Nanobody replacements on the surface of Prp: worked problems

The target is the ribosomal processing cysteine protease Prp from Bacillota, and the binder is a nanobody, a single antibody domain of 120 residues. The patch it covers mixes characters. Helical residues Ile40, Leu43, Asn44, Lys49 and Asp50 lie beside strand residues Phe52 to Ile56, with Lys14 and Glu64 nearby and Leu66, Ile67 and Asp68 on loops. A binder here meets greasy side chains, charges of both signs and the polar backbone of a strand.

The interfaces are computer models, and the binding outcomes are predictions scored from them; nothing here was measured.

Target sequence: MIEVIFKKNNKLIKFSSKGHANFNENGKDLICSAVSSIIIGGLNALQNKDSFVIKIKSGYVDVESLIDASEHDIIVFETIYIQLKTIEENYSKYLKVI
Starting nanobody sequence: QVQLQESGGGLVQAGGSLRLSCAASGRTSGIYMMAWFRQTPGKEREFVAAIGLKDPRILYADSVKGRLTISRGNAKNTVSLQMNVLKPDDTAVYYCAAFERYSLYQFLYWGQGTQVTVSS

Here is the predicted structure of the unmutated complex.
Amino acid sequence: MIEVIFKKNNKLIKFSSKGHANFNENGKDLICSAVSSIIIGGLNALQNKDSFVIKIKSGYVDVESLIDASEHDIIVFETIYIQLKTIEENYSKYLKVI
Amino acid sequence: QVQLQESGGGLVQAGGSLRLSCAASGRTSGIYMMAWFRQTPGKEREFVAAIGLKDPRILYADSVKGRLTISRGNAKNTVSLQMNVLKPDDTAVYYCAAFERYSLYQFLYWGQGTQVTVSS
């Protein structure tokens, strides 16, 4: 199961994604691919990437703002969250978004 | 493959000043930003300030604006933290960090830390 945690305290962002969906055992995991595309594509849309500490490795993403995030970058994270919640609606056995 | 050496910590009276330095050595060509964090016992490490090595970008935590100043040192891959009007609340271990990036992959290197103690 993939667990996503998104927290916003005023303009300070904490975002993490951990785990594997295990939706398909032959490495063609559609849920992992969809989640990864949303997260990585969203992170690439950040305008002020250096305002964040970004850690990415297999089955793990962790992002934390160093300073107040810009309005644009807050919207990017909120969009990531909404898209992941949309997947969770039909795939809650494989993805949990908090 | 990146080593960080902090210096300049010590004991100082409230209202006093200290200047911390950090030098990066080893495979430093990928480092784009250096930073200071601090930590008091029982608390999480807190961001203080960061400075770009390849551009003029400077970042400060709100809690330190106006009293602490980060700057590039005279030597390549060296940064300093000028700490003015020090308060007992500034007592912490100060850590230097170096940031390397490949695409979205960010790697952080940490120094051993230097103690700053502010007495009243």

Numbering runs sequentially along each chain, so it does not follow a standard antibody scheme. The first baseline is the starting nanobody. Each trial is compared with the current baseline, which changes only when a variant is predicted to be better.

1. Problem: Position 106 lies in CDR3 of the binder. What is the expected binding outcome of Gln106Tyr?
Solution: Probably strongly diminished binding, so the baseline stays. The baseline's Gln106 side chain hydrogen-bonds to the backbone of target Phe52 and Ile54 and rests against Val53. The variant has no dependable modelled placement, so its new contacts cannot be read. A likely reason is that the bulky aromatic ring cannot replace the compact amide.

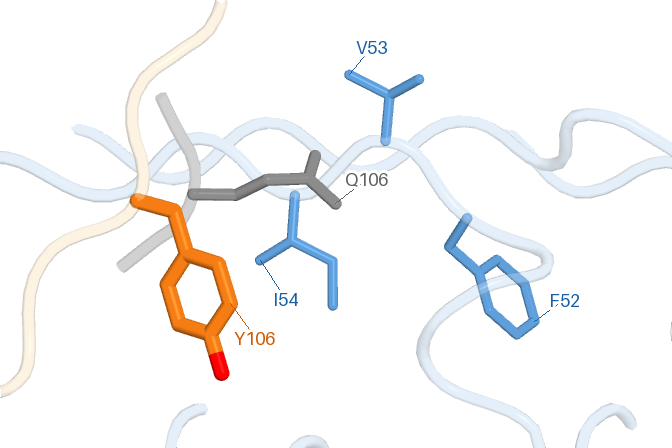
Close-up of Gln106Tyr laid onto the earlier design's pose, with the old side chain gray, the new one orange and target residues Phe52, Val53 and Ile54 blue. The close-ups each come from a single predicted structure, whose polar contacts are dashed; the description keeps to bonds found in a majority of the models.

2. Problem: Position 33 lies in CDR1. Evaluate Met33Tyr: better binder, worse binder, or equivalent?
Solution: Much worse binder, by prediction, and the baseline is kept. Met33 makes only marginal contact with target Asp50 and Leu66, so little is lost with it. The model gives no trustworthy pose for Tyr33; the larger ring may simply be too big for this spot.

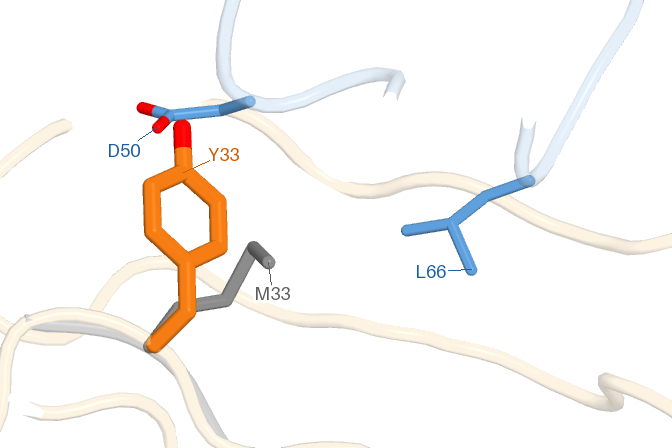
Close-up of Met33Tyr laid onto the earlier design's pose, with target residues Asp50 and Leu66.

3. Problem: Two CDR3 positions change together. Does the Arg101Glu, Gln106Lys variant represent an improvement in binding to the target?
Solution: No, a large predicted regression; the baseline is unchanged. Arg101 forms a salt bridge with target Asp50, and Gln106 has the strand contacts described in trial 1. No reliable pose shows what replaces them. Glu101 would put a negative charge near a negative Asp50, a plausible cause of trouble, but the pair does not reveal how much each replacement contributes.

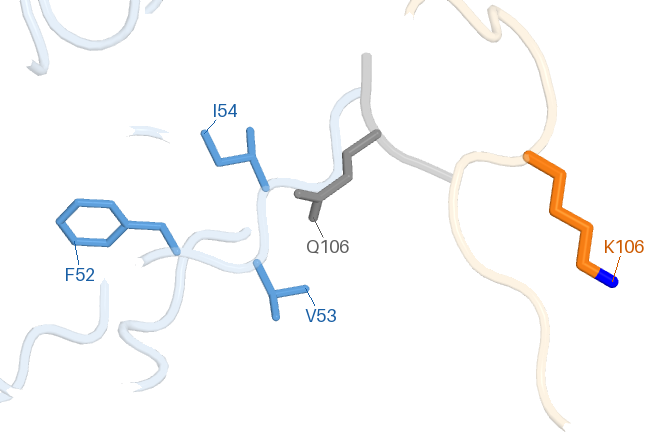
Close-up of Gln106Lys laid onto the earlier design's pose, with target residues Phe52, Val53 and Ile54.

4. Problem: One replacement is in CDR2 and the other in CDR3. Where does the Arg57Ile, Phe99Tyr variant land relative to the baseline?
Solution: Far below it, by prediction, so it is not carried forward. Arg57 contacts target Asp50 and forms a salt bridge with it, while Phe99 rests on Val53. The variant's pose is too uncertain to read. Isoleucine cannot pair with a negative charge, which probably hurts, although the share due to Phe99Tyr remains unknown.

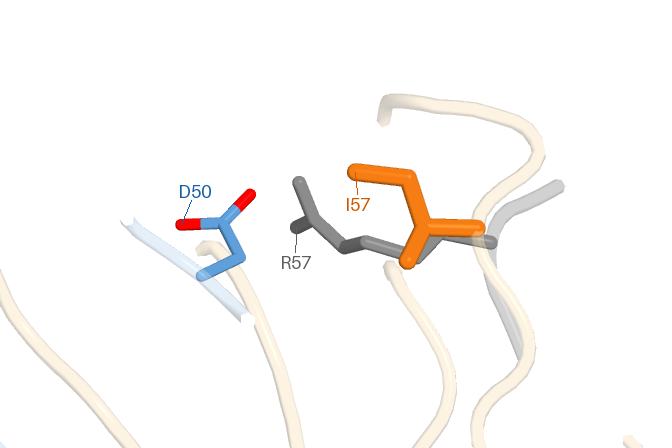
Close-up of Arg57Ile, with target residue Asp50.

5. Problem: Position 105 is in CDR3. What is the expected binding outcome of Tyr105Phe?
Solution: Probably diminished binding, and the baseline stands. Tyr105 lies against target Ile56. Phenylalanine keeps the ring and drops only the hydroxyl, so the loss of that polar group may matter. The contacts do not settle it, since the baseline shows no hydrogen bond from Tyr105 and the variant has no dependable pose.

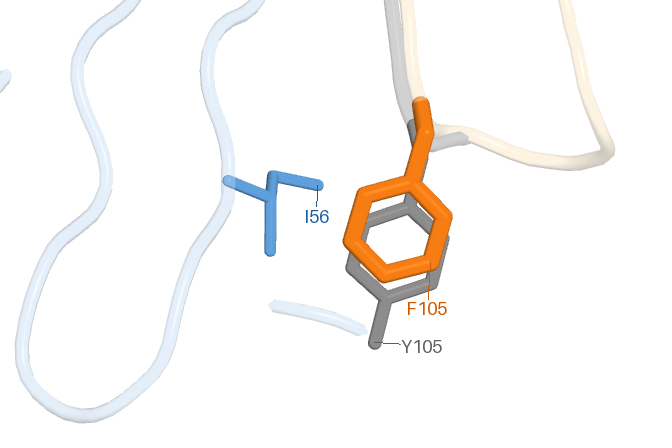
Close-up of Tyr105Phe, with target residue Ile56.

6. Problem: CDR1 and CDR3 each take one change. Evaluate Tyr32Gln, Arg101Gly: better binder, worse binder, or equivalent?
Solution: Much worse binder, as predicted, leaving the baseline in place. Both original residues meet target Asp50: Tyr32 by packing, Arg101 through a salt bridge. Glycine has no side chain with which to hold that charge, a likely part of the loss. The new interface is not modelled with confidence, and the two effects cannot be separated.

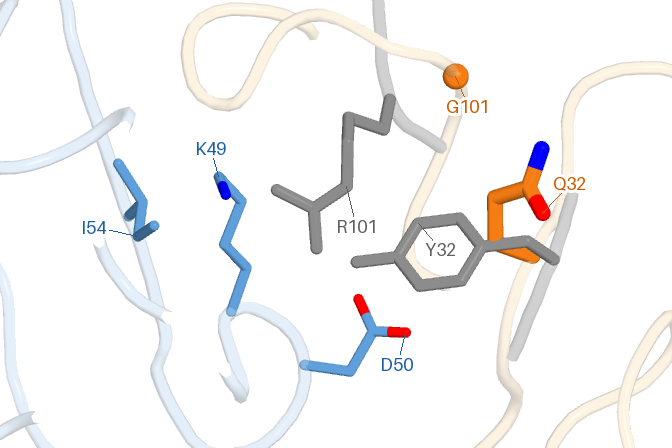
Close-up of Arg101Gly and Tyr32Gln laid onto the earlier design's pose, with target residues Lys49, Asp50 and Ile54.

7. Problem: Position 52 is in CDR2. Does the Gly52Asn variant represent an improvement in binding to the target?
Solution: Yes, a predicted improvement, and Gly52Asn joins the baseline. Gly52 has no steady contact with the target, whereas Asn52 hydrogen-bonds to Asp50. Met33 and Leu59 also come to rest on Asp50, while Tyr32 leaves it. The inferred benefit is a polar side chain that can satisfy an acidic one where there was none before.

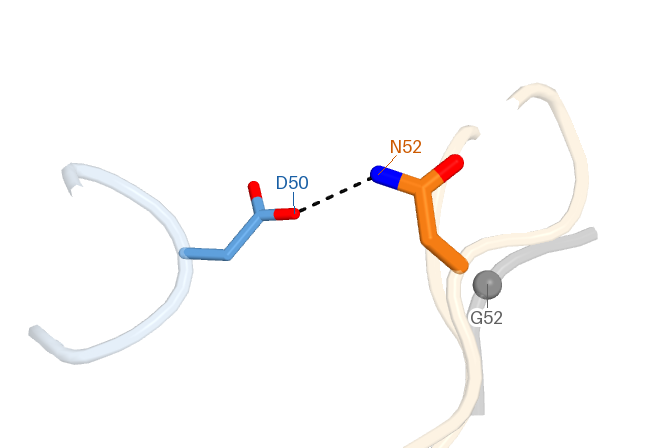
Close-up of Gly52Asn, with target residue Asp50.

8. Problem: Arg101Glu, seen earlier in a pair, is now made alone in CDR3. Where does it land relative to the baseline?
Solution: Below it, by prediction; the baseline holds. The salt bridge from Arg101 to target Asp50 disappears, and Glu101 only grazes Lys49. Arg57 gains packing on Asp50 and a hydrogen bond to Ser51, while Leu59 loses its contact with Asp50. Reversing the charge beside an acidic residue is the probable fault, and here it is isolated.

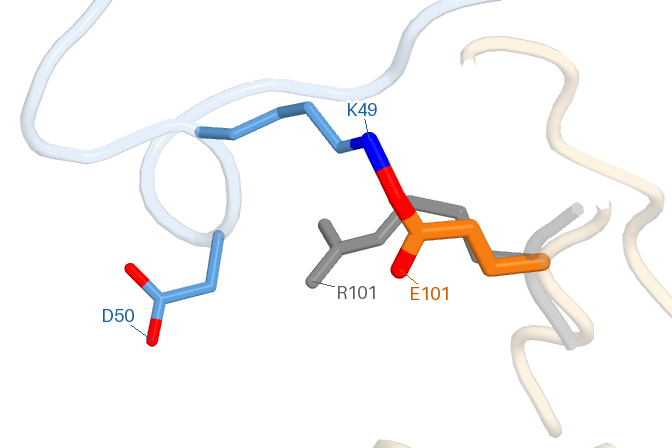
Close-up of Arg101Glu, with target residues Lys49 and Asp50.

9. Problem: CDR2 and CDR3 are altered together. What is the expected binding outcome of Leu59Phe, Leu104Gly?
Solution: Probably strongly diminished binding, so the baseline remains. Leu104 covers target Leu43, Asn44, Lys49 and Ile56; Leu59 touches Asp50 and Ile67. The variant's pose is unreliable. Glycine removes the whole greasy side chain at 104, which is probably costly, but the part played by Leu59Phe is not isolated.

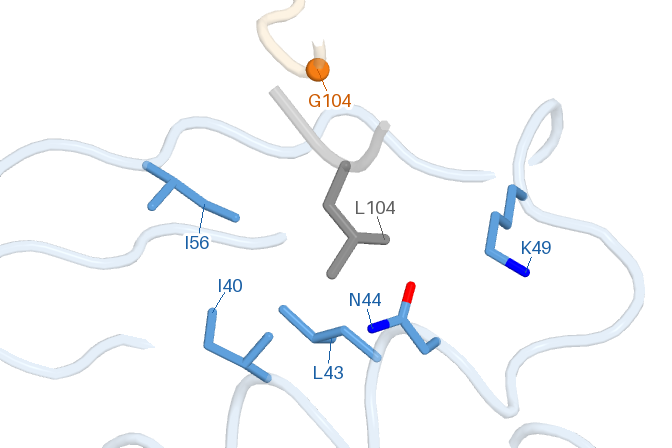
Close-up of Leu104Gly laid onto the earlier design's pose, with target residues Ile40, Leu43, Asn44, Lys49 and Ile56.

10. Problem: Position 33 in CDR1 and position 105 in CDR3 are revisited. Evaluate Met33Arg, Tyr105Ser: better binder, worse binder, or equivalent?
Solution: Better binder, by prediction, and both replacements enter the baseline. Met33 merely packs on target Asp50; Arg33 also forms a salt bridge with it and a hydrogen bond to its backbone. Ser105 keeps the contact with Ile56 and adds a hydrogen bond to that residue's backbone. Nearby, Arg57 regains packing on Asp50 and Leu59 loses it, while Gln106 gains a backbone-to-backbone hydrogen bond with Ile54 and gives up its bond to Phe52. Positive charge meeting negative is a likely help, though the pair shares the credit.

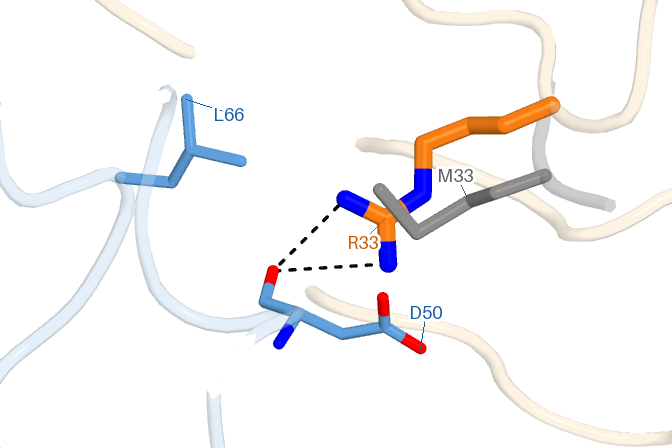
Close-up of Met33Arg, with target residues Asp50 and Leu66.

11. Problem: Two CDR3 residues change at once. Does the Arg101His, Gln106Met variant represent an improvement in binding to the target?
Solution: No; predicted binding is neither better nor worse, and the baseline is retained. His101 loses the salt bridge with target Asp50 and finds no steady partner. Met106 loses its side-chain hydrogen bond to Ile54 but keeps the backbone one, and touches both Val53 and Ile54. Leu104 also reaches Ile54. Added greasy contact may offset the lost polar ones, but the pair hides any opposing effects.

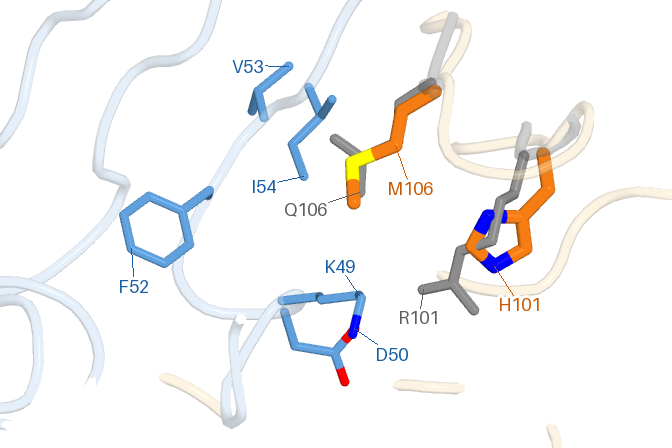
Close-up of Gln106Met and Arg101His, with target residues Lys49, Asp50, Phe52, Val53 and Ile54.

12. Problem: Position 106 in CDR3 now changes alone. Where does the Gln106Asp variant land relative to the baseline?
Solution: Above it, by prediction, so Asp106 is carried forward. Both hydrogen bonds to target Ile54 persist, one from the binder's backbone and one from the side chain to the target's backbone. Packing on Val53 is lost. A shorter polar side chain evidently can keep the strand contact in the model, but nothing in the contacts explains why the result improves.

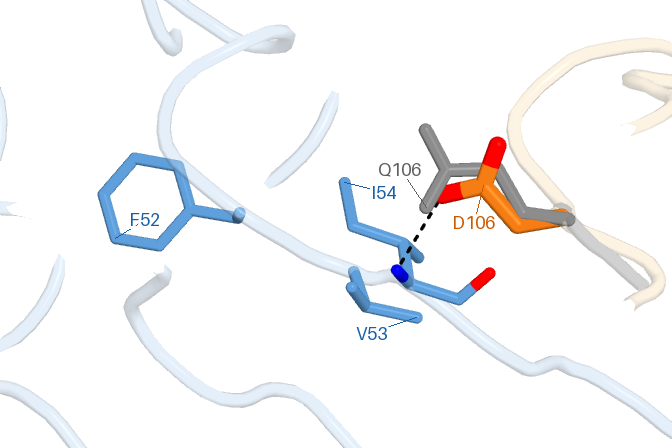
Close-up of Gln106Asp, with target residues Phe52, Val53 and Ile54.

13. Problem: Neighboring CDR3 residues are both made smaller. What is the expected binding outcome of Ser105Gly, Asp106Ser?
Solution: Probably diminished binding; the baseline does not change. Ser105 loses its hydrogen bond and packing at target Ile56, and Gly105 only skims Ile54. Ser106 keeps the backbone bond to Ile54 but not the side-chain one. Leu108 gains contact with Val53, while Arg101 loses its salt bridge with Asp50. Fewer polar contacts plausibly explain the drop, without assigning it to either replacement.

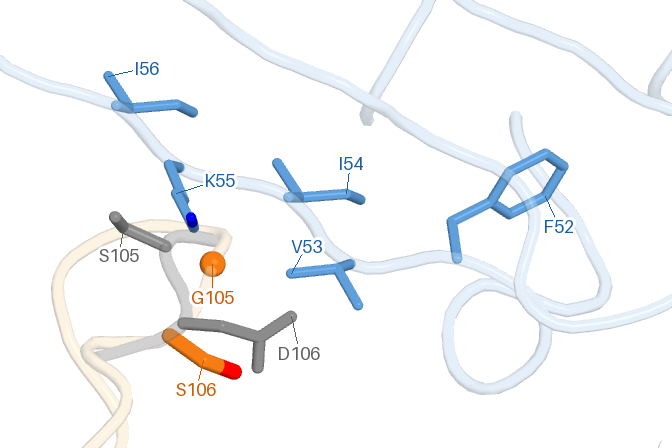
Close-up of Asp106Ser and Ser105Gly, with target residues Phe52, Val53, Ile54, Lys55 and Ile56.

14. Problem: Two adjacent CDR1 residues change. Evaluate Gly30Asn, Ile31Val: better binder, worse binder, or equivalent?
Solution: Equivalent, by prediction, and the baseline is left alone. Neither position steadily touches the target before or after, so the likely reason is that these side chains lie outside the working interface.

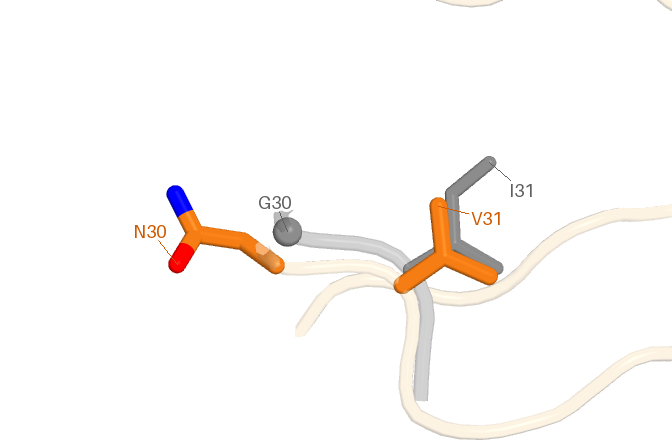
Close-up of Gly30Asn and Ile31Val, with no target residue near enough to be drawn.

15. Problem: The second of those CDR1 changes is now made alone. Does the Ile31Val variant represent an improvement in binding to the target?
Solution: No; predicted binding is about the same, and the baseline continues. Residue 31 again has no steady target contact in either form. Valine is also a close, slightly smaller relative of isoleucine, so a negligible effect is unsurprising.

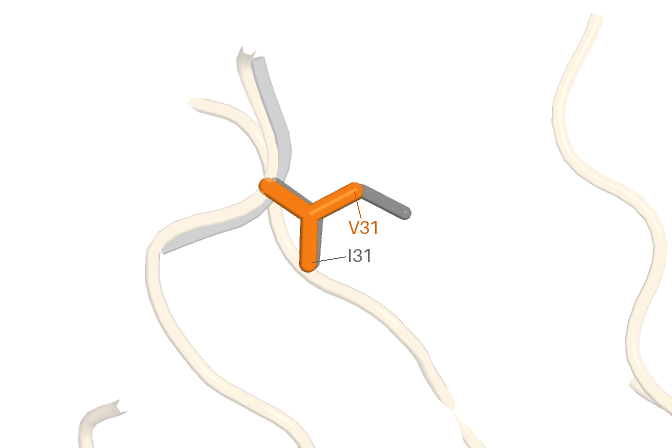
Close-up of Ile31Val, with no target residue near enough to be drawn.

16. Problem: One replacement falls in CDR1, the other in CDR3. Where does the Arg33Tyr, Leu104Gln variant land relative to the baseline?
Solution: Far below it, by prediction, and it is set aside. Arg33 has its salt bridge and backbone hydrogen bond with target Asp50, and Leu104 its cluster of Leu43, Asn44, Lys49 and Ile56. No firm pose shows the substitutes. Tyrosine lacks arginine's positive charge and glutamine is less greasy than leucine; either could contribute, and the pair cannot apportion the loss.

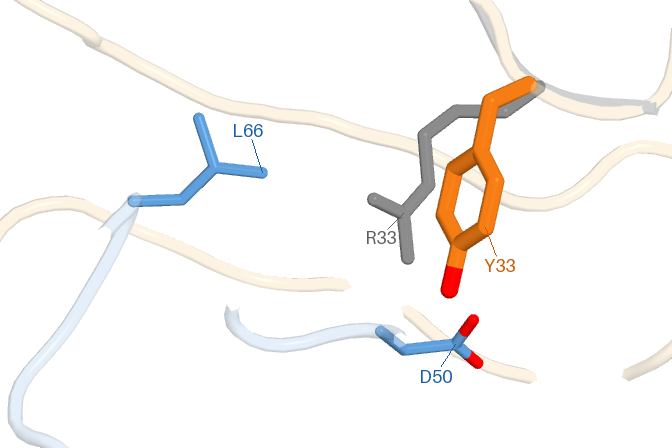
Close-up of Arg33Tyr laid onto the earlier design's pose, with target residues Asp50 and Leu66.

17. Problem: Position 59 in CDR2 is trimmed. What is the expected binding outcome of Leu59Val?
Solution: Probably diminished binding, so leucine stays in the baseline. Both side chains rest on target Ile67, and the listed contacts do not otherwise differ. Valine is smaller, so it may fill the space less well, but that is only an inference.

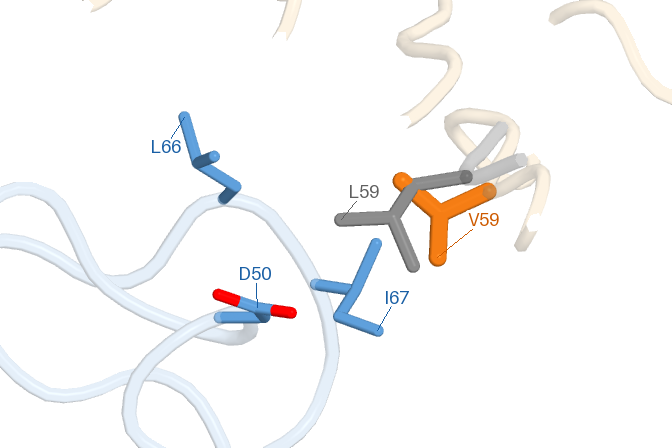
Close-up of Leu59Val, with target residues Asp50, Leu66 and Ile67.

18. Problem: Position 32 in CDR1 is changed alone. Evaluate Tyr32Asn: better binder, worse binder, or equivalent?
Solution: Equivalent, by prediction, and the baseline is not replaced. Residue 32 has no steady target contact in either form. Elsewhere, Arg101 trades its salt bridge with target Asp50 for packing on Lys49 and a hydrogen bond to that residue's backbone. Leu59 gains contact with Asp50, and binder Glu44 loses its salt bridge with Lys14 along with its unfavorable closeness to Glu64. These gains and losses may roughly cancel.

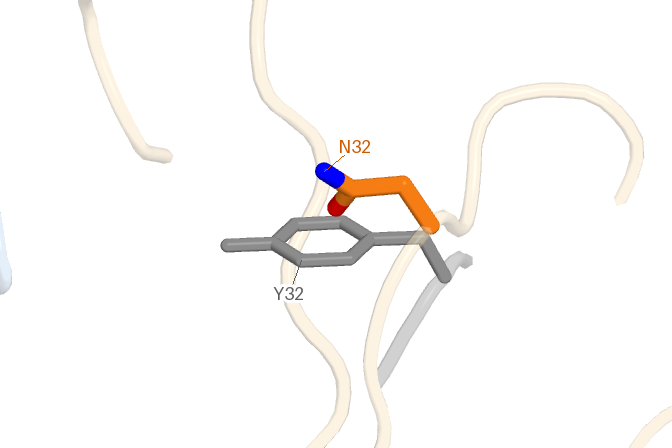
Close-up of Tyr32Asn, with no target residue near enough to be drawn.

The overall best is the baseline set in trial 12: the starting nanobody with Met33Arg, Gly52Asn, Tyr105Ser and Asp at position 106 in place of Gln. It is predicted to bind far better than the start, and its modelled interface is confident.

Final nanobody sequence: QVQLQESGGGLVQAGGSLRLSCAASGRTSGIYRMAWFRQTPGKEREFVAAINLKDPRILYADSVKGRLTISRGNAKNTVSLQMNVLKPDDTAVYYCAAFERYSLSDFLYWGQGTQVTVSS

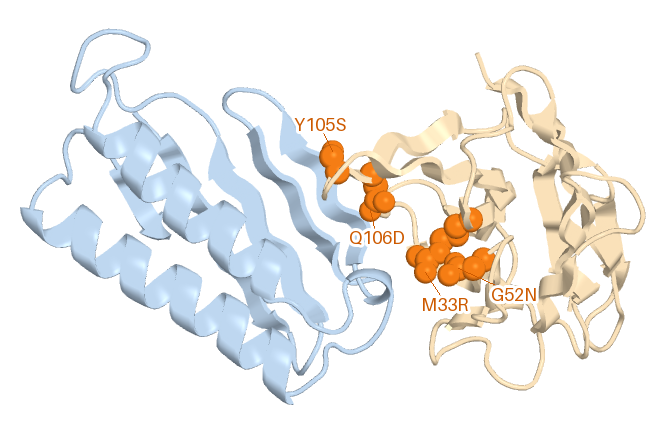
The whole final complex, with the target pale blue, the binder pale orange and the side chains that differ from the start shown as orange spheres.

What does this target want from a binder? The predictions favor answering the negative charge of target Asp50. In the final model Arg33, Arg57 and Arg101 all form salt bridges with it, and Asn52 is favored over glycine nearby. At 101, glutamate is disfavored even alone; histidine is tolerated alongside Gln106Met, so the arginine is useful rather than proven essential. Tyrosine at 33 is best avoided, while the case for arginine there comes from a pair.

Along the target strand, position 106 favors a compact polar side chain, with aspartate the best tried. Tyrosine fares very badly; lysine and serine appear only in losing pairs, and methionine in a neutral one. At 105, serine appears in a winning pair, phenylalanine loses alone, and glycine belongs to a losing pair.

The greasy positions favor staying greasy. Leucine at 104 covers the patch around Leu43 and Ile56, and both pairs that replace it with glycine or glutamine do very poorly. Leucine at 59 is preferred to valine, while phenylalanine there is untested alone. Phe99, on Val53, is best left in place for want of a clean test. Positions 30 and 31 offer little to gain from the changes tried, and asparagine at 32 is also neutral in the later baseline.